# Nanobody design against endoribonuclease HigB

Target, endoribonuclease HigB: MIESFRNKALKRYWTKGDEKGLRADWRLRIKIILDAIEVAHSPEELDIIGFGFHALTGDKNGRYAITVSRNWRITFGWHNSDAIDLDLEDYHGK

Starting nanobody (numbered sequentially along the chain): QVQLVEYGGGSVQAGGYLRLSCVASGSTFSDYIMGWYRQAPGKERELVASIRGNGVTNYADSVKGRFTISRDNAKNTVYLQMNSLKPEDTAVYYCAALDLGPDGKRYWGQGTQVTVSS

Predicted starting complex, target first:
Amino acid sequence: MIESFRNKALKRYWTKGDEKGLRADWRLRIKIILDAIEVAHSPEELDIIGFGFHALTGDKNGRYAITVSRNWRITFGWHNSDAIDLDLEDYHGK
Amino acid sequence: QVQLVEYGGGSVQAGGYLRLSCVASGSTFSDYIMGWYRQAPGKERELVASIRGNGVTNYADSVKGRFTISRDNAKNTVYLQMNSLKPEDTAVYYCAALDLGPDGKRYWGQGTQVTVSS
């Protein structure tokens, strides 16, 4: 389950259905990604064709990323069966 | 901060029904995901059902089709309609308010006992 957000626009969407802080062309993709994260029991379940799922390294070790667009990712941590600290980050091929 | 009070617990026969309610006070109710959790003796607390501020629901597999969560944002109240009750539904039921901000804060009620006898 999703347990926390760093990003306010993702939180408002998830909690209240408020899409105003999300680009219109990302909304369906973000919905699909968040719905998948909600039902996953481990991060490995999110290694789905088309997600671009991968573990992050360095100062973001213990976090994961899923592709929203060319330069943008949903990033998150994991604790037990829960996704934590969800964010929307500009990635620029990093 | 939010305070939560559960109502409606009790004892029923298998196949019976109960309706729990939980009244919230304090912060803006619609900003929380509201949930019902339960804890049987010797077991960990588990999610039963949750409902987002926009009305989107989620259910544990063990209760799907039998339990219905709902919320009334005007009354700051969340409900759990429990139908077709089974002895394995026996537990203390806790109302929860989940703030999914960076701290991931959860607020809990005191719990209400539900006992289902065969």

All structures and binding effects here are computed rather than measured.

## Trial 1

The swap is N to Y at position 54, in CDR2, where the asparagine rests against target K16 and G17. In silico, it should raise affinity, and it becomes the baseline. Tyrosine keeps both contacts and adds target T15, so its broad ring probably covers more of this helix end.

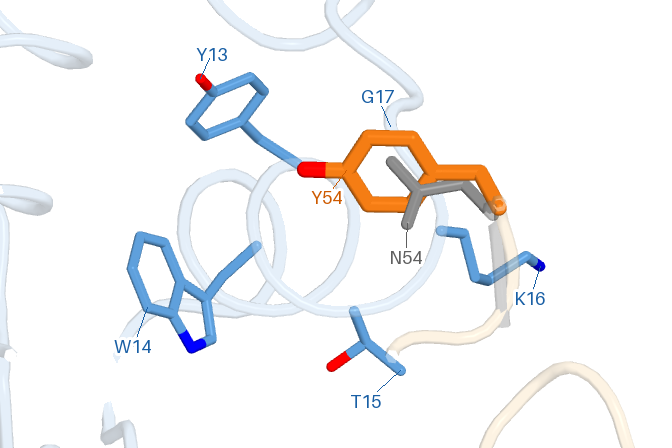
N to Y at position 54 beside target T15, K16 and G17, with the old side chain gray, the new one orange and target residues blue. Here and below, any dashes link polar atoms that lie close in one sampled model; some don't hold up in repeat predictions, and the text doesn't count them.

## Trial 2

The swap is L to F at position 100, in CDR3. The leucine lies against target E3 and F5 and shares a backbone hydrogen bond with F5. The binder bearing it is predicted to fall far short of the baseline, and the swap is dropped. No reliable pose emerges, perhaps because the ring does not fit as the binder currently sits.

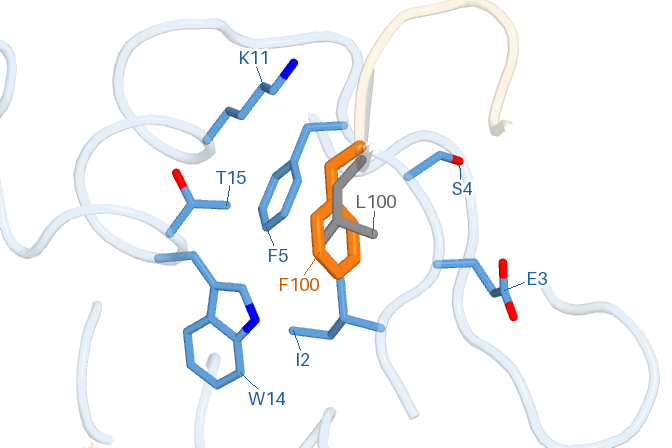
L to F at position 100, near target E3, F5 and K11.

## Trial 3

The swap is D to N at position 103, a CDR3 residue without lasting target contact. With it in place, the binder is expected to bind about as before, and the baseline stays. Asparagine makes no lasting contact either, though binder L47 now touches target M1. The charge here seems to matter little.

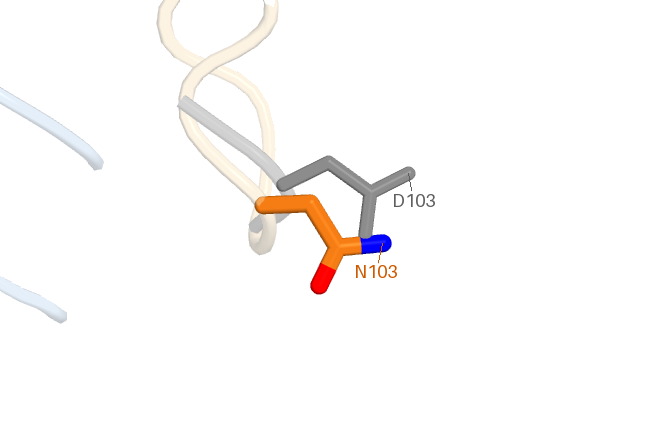
D to N at position 103, with no target residue near enough to draw.

## Trial 4

Two swaps come together: R to L at position 52, in CDR2, and L to F at position 100. R52 leans on target W14, and L100 on target E3 and F5. In silico, the pair should lower affinity sharply, and neither is kept. The complex has no dependable pose. F100 alone does the same, so L52's effect is unknown.

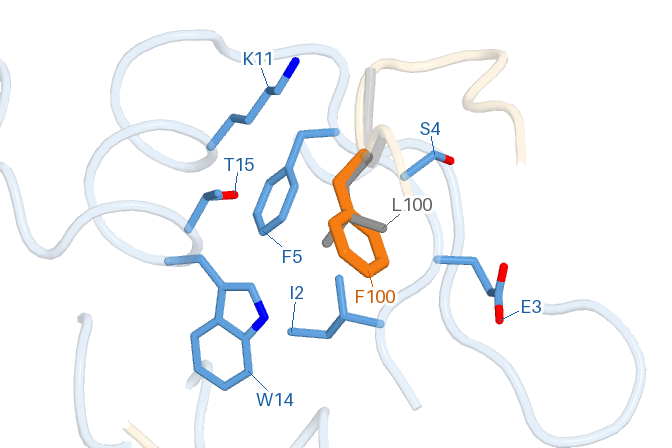
L to F at position 100 near target E3 and F5, with the variant overlaid on the earlier pose.

## Trial 5

The swaps are V to R at position 56 and N to V at position 58, both in CDR2. V56 has no stable contact, and N58 only grazes target E38. The binder bearing both is predicted to outperform the baseline by far, and replaces it.

R56 forms a salt bridge with target D35 and lies against target K31, despite their like charges. V58 packs against target D35 and E38. The pose shifts: binder I33 and Y37 reach target M1, and binder E46 hydrogen-bonds to target H41. Binder D31 and D99 lose their salt bridges to target K16 and K11, and binder G53 loses its backbone bond to target T15. The new hold on the acidic helix face probably outweighs these losses, though neither swap can take sole credit.

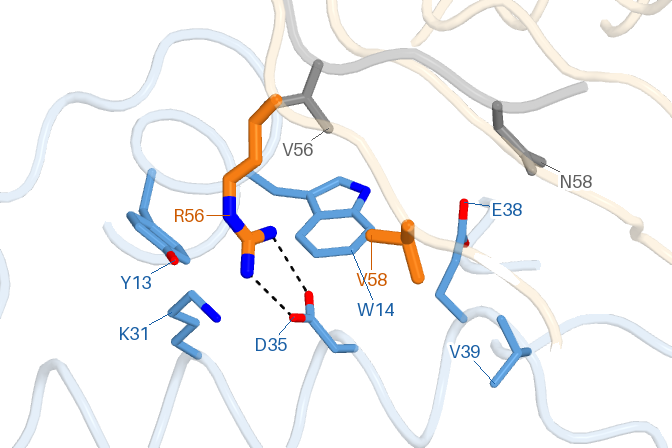
V to R at position 56 and N to V at position 58, near target K31, D35 and E38.

## Trial 6

The swap is L to F at position 98, in CDR3, where leucine touches target M1 and E3. With this change, the binder is expected to bind more loosely, so L98 stays. Phenylalanine touches the same residues, leaving the loss unexplained by contacts.

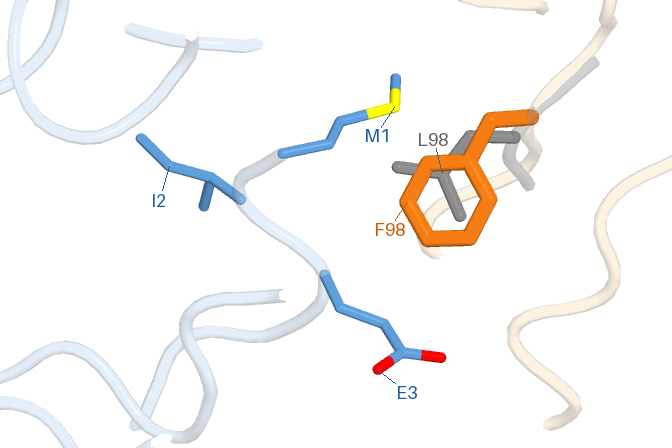
L to F at position 98, beside target M1, I2 and E3.

## Trial 7

The swap is Y to F at position 54, where tyrosine covers target T15, K16 and G17. In silico, it should lower affinity, and Y54 remains. Phenylalanine covers the same residues. The hydroxyl may suit this partly polar surface, but the contacts show no specific role for it.

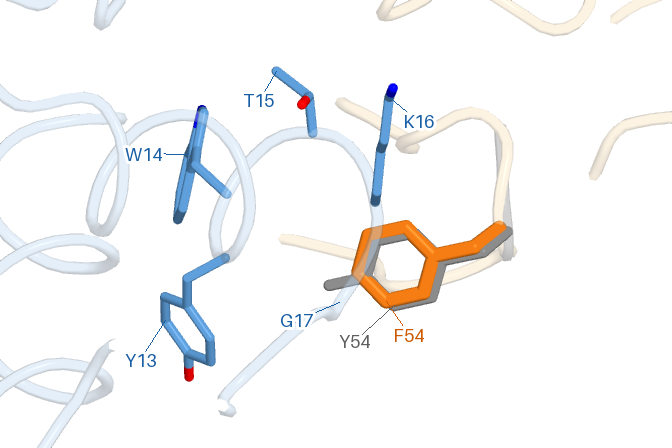
Y to F at position 54, beside target T15, K16 and G17.

## Trial 8

The swap is L to F at position 100, now in the shifted pose. Here leucine touches target E3 and T15 and has a backbone hydrogen bond to target K11. The binder bearing it is predicted to outperform the baseline, and is carried forward.

F100 keeps those contacts and adds packing against target F5 and K11. Given trial 2, the shift has probably made room for the ring: a swap's value can depend on the rest of the design.

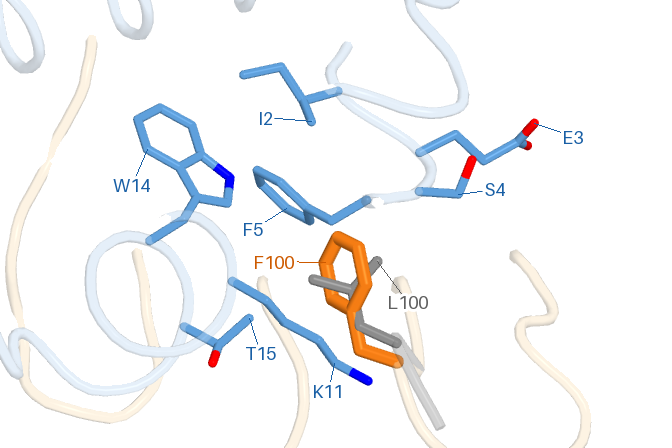
L to F at position 100, among target E3, F5, K11 and T15.

## Trial 9

The swap is R to Y at position 52. By now the arginine both leans on target W14 and forms a salt bridge with target E38. With tyrosine there, the binder is expected to bind far more loosely, so R52 stays. No convincing pose is found, plausibly because a neutral ring cannot replace the charge pairing.

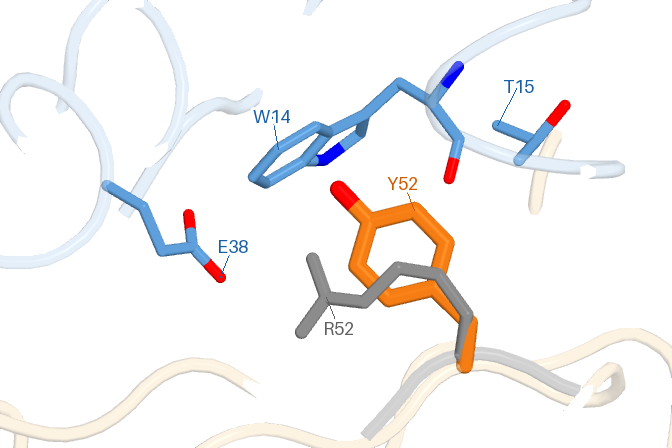
R to Y at position 52 near target W14 and E38, with the variant overlaid on the earlier pose.

## Trial 10

The swap is R to G at position 52, the residue spanning target W14 and E38. In silico, it should greatly lower affinity, and it is discarded. The pose is again uncertain. Glycine offers neither charge nor a side chain to pack, which likely costs both interactions.

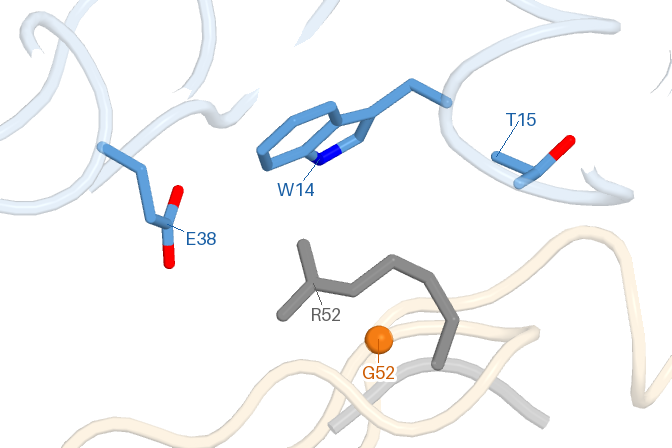
R to G at position 52, near target W14, T15 and E38.

## Trial 11

The swaps are Y to N at position 54 and R to S at position 56. Y54 covers target T15 through G17, while R56 meets target K31 and D35. The binder bearing both is predicted to trail the baseline badly, and neither is kept.

N54 loses target T15, and S56 makes no lasting contact. Binder R52 also loses its bridge to target E38, and binder I33 leaves target M1. The shorter side chains probably loosen the wider interface, but their shares cannot be separated here.

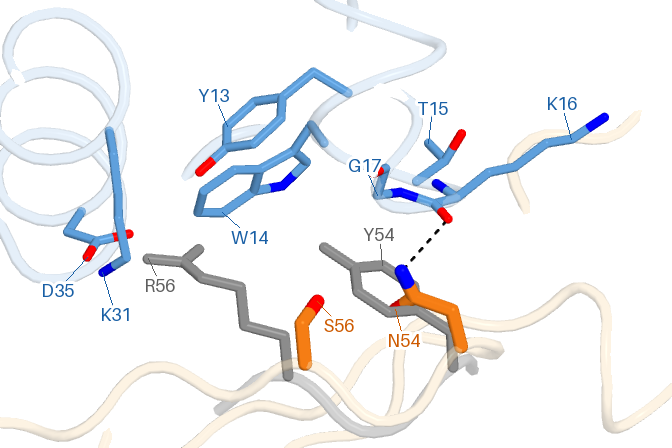
Y to N at position 54 and R to S at position 56, near target T15, K16, K31 and D35.

## Trial 12

The swap is R to F at position 52, where arginine engages target W14 and E38. With this variant, binding is expected to be much looser, and the baseline stands.

F52 still touches W14, but the E38 bridge is gone, as is binder I33's contact with target M1. New hydrogen bonds, from binder Y54 to the target W14 backbone and from binder R56 to target Y13, do not compensate. As with tyrosine and glycine, the missing charge is the likely cause.

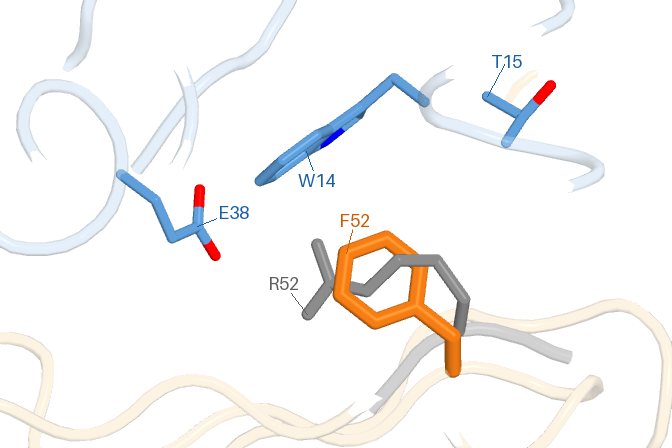
R to F at position 52, near target W14, T15 and E38.

## Trial 13

The swap is Y to N at position 54 alone, replacing the ring over target T15, K16 and G17. In silico, it should lower affinity steeply, so Y54 stays. No trustworthy pose results, suggesting that the current binder relies on the ring even with R56 present.

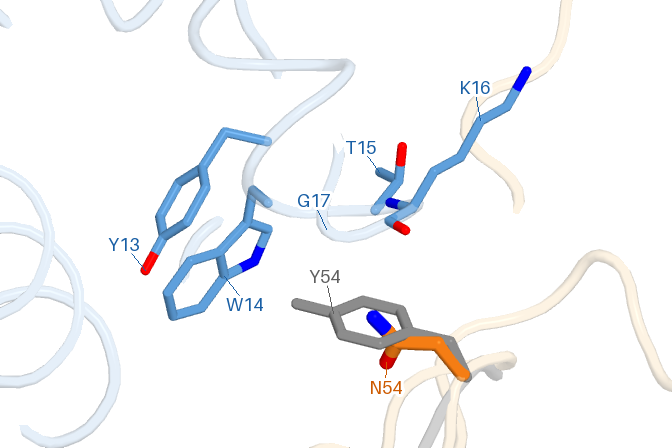
Y to N at position 54, beside target T15, K16 and G17.

## Trial 14

The swaps are V to N at position 58 and F to Q at position 100. V58 touches target D35 and E38, and F100 touches target E3, F5, K11 and T15. The binder bearing both is predicted to underperform the baseline, and is set aside.

N58 hydrogen-bonds to D35 and still touches E38. Q100 keeps T15 and the backbone bond to K11 but loses its other packing. Binder Y54 gains a hydrogen bond to the target W14 backbone. The new polar bonds apparently do not repay the lost packing, though either swap could be responsible.

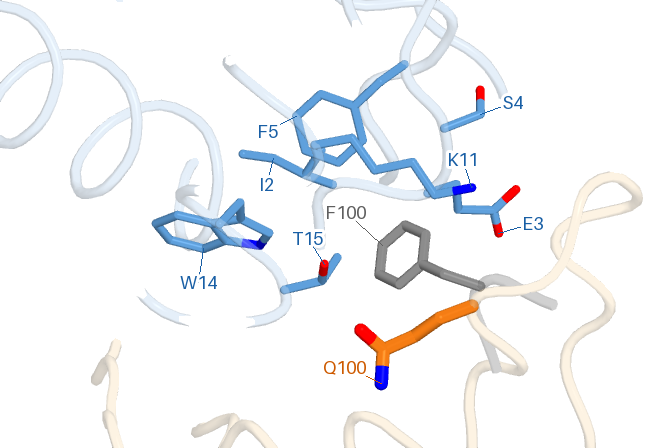
F to Q at position 100, near target E3, F5, K11 and T15.

## Trial 15

The swaps are I to L at position 33, in CDR1, and Y to A at position 54. I33 touches target M1, and Y54 covers target T15 through G17. With both in place, the binder is expected to bind far more weakly, and neither is retained. No clear pose emerges. Losing the ring could suffice, as in trial 13, so L33's effect is unknown.

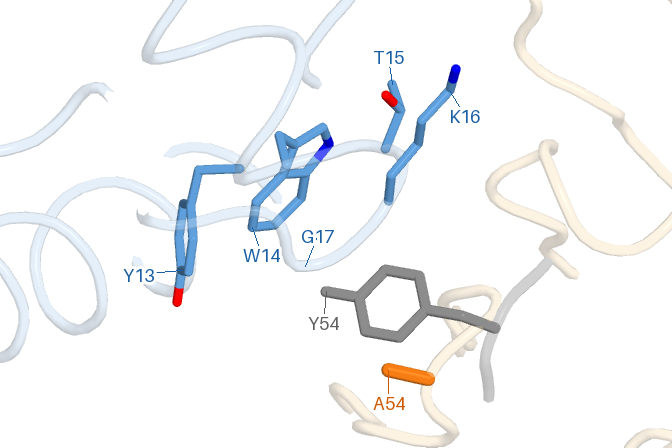
Y to A at position 54, beside target T15, K16 and G17.

## Trial 16

The swap is R to T at position 106, in CDR3. The arginine lies against target M1 and forms salt bridges with target E3 and D82. In silico, the swap should lower affinity heavily, so R106 stays. The model finds no reliable pose, probably because short, neutral threonine cannot bridge the two acids.

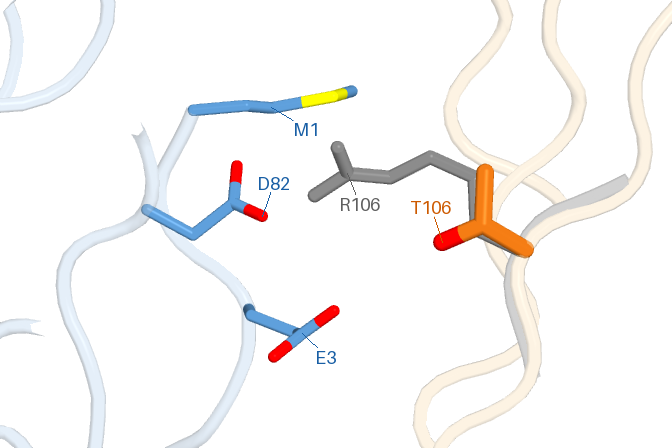
R to T at position 106 near target M1, E3 and D82, with the variant overlaid on the earlier pose.

## Trial 17

The swap is I to Y at position 33, where isoleucine touches target M1. The binder bearing it is predicted to fall far below the baseline, and I33 stays.

Y33 keeps M1 and adds packing and a hydrogen bond with target E38. Binder Y32 gains target T15 and K16, and binder R52 gains T15. However, binder L47, R56 and F100 lose their packing with target M1, K31 and E3, respectively. The larger ring may displace contacts worth more than those it adds.

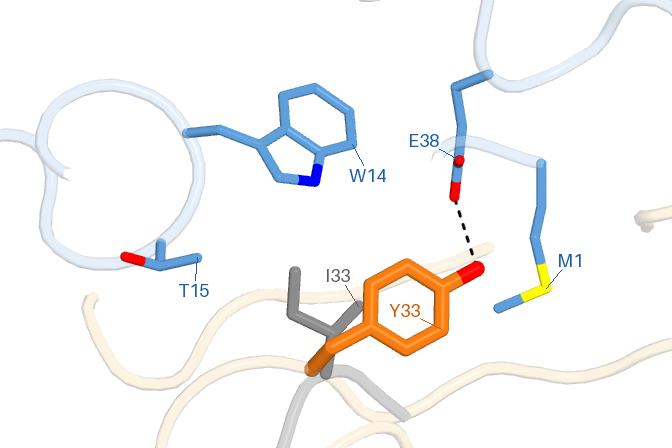
I to Y at position 33, near target M1, W14 and E38.

## The best design

The trial 8 design is best overall, with a confidently modelled interface and far better predicted binding than the start. It carries Y54, R56, V58 and F100.

Final sequence: QVQLVEYGGGSVQAGGYLRLSCVASGSTFSDYIMGWYRQAPGKERELVASIRGYGRTVYADSVKGRFTISRDNAKNTVYLQMNSLKPEDTAVYYCAALDFGPDGKRYWGQGTQVTVSS

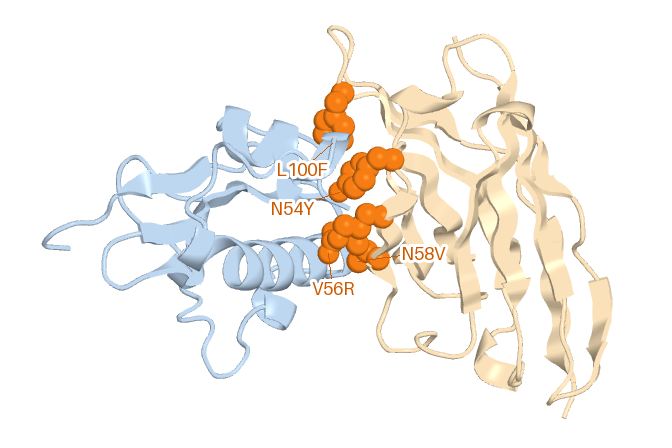
The final complex, with the target pale blue, the binder pale orange and the side chains changed from the start as orange spheres.

## What HigB wants from a binder

The predictions favor long, positive side chains facing the target's acids. Binder R52 pairs with E38 while leaning on W14, and binder R106 pairs with E3 and D82. Binder R56 pairs with D35, with V58 packed alongside, although these two are only tested in paired swaps.

They also favor rings at two binder positions: tyrosine at 54, over target T15 through G17, and phenylalanine at 100, between the target's N-terminal loop and K11 and T15. F100 helps only once R56 and V58 are present. Target M1 is met by binder I33, Y37, L47 and L98, while binder S50 hydrogen-bonds to target E38.

The predictions disfavor neutral residues at binder positions 52 and 106, small residues or loss of the hydroxyl at 54, and rings at 33 or 98. Extra hydrogen bonds do not rescue the variants that give up established packing or salt bridges.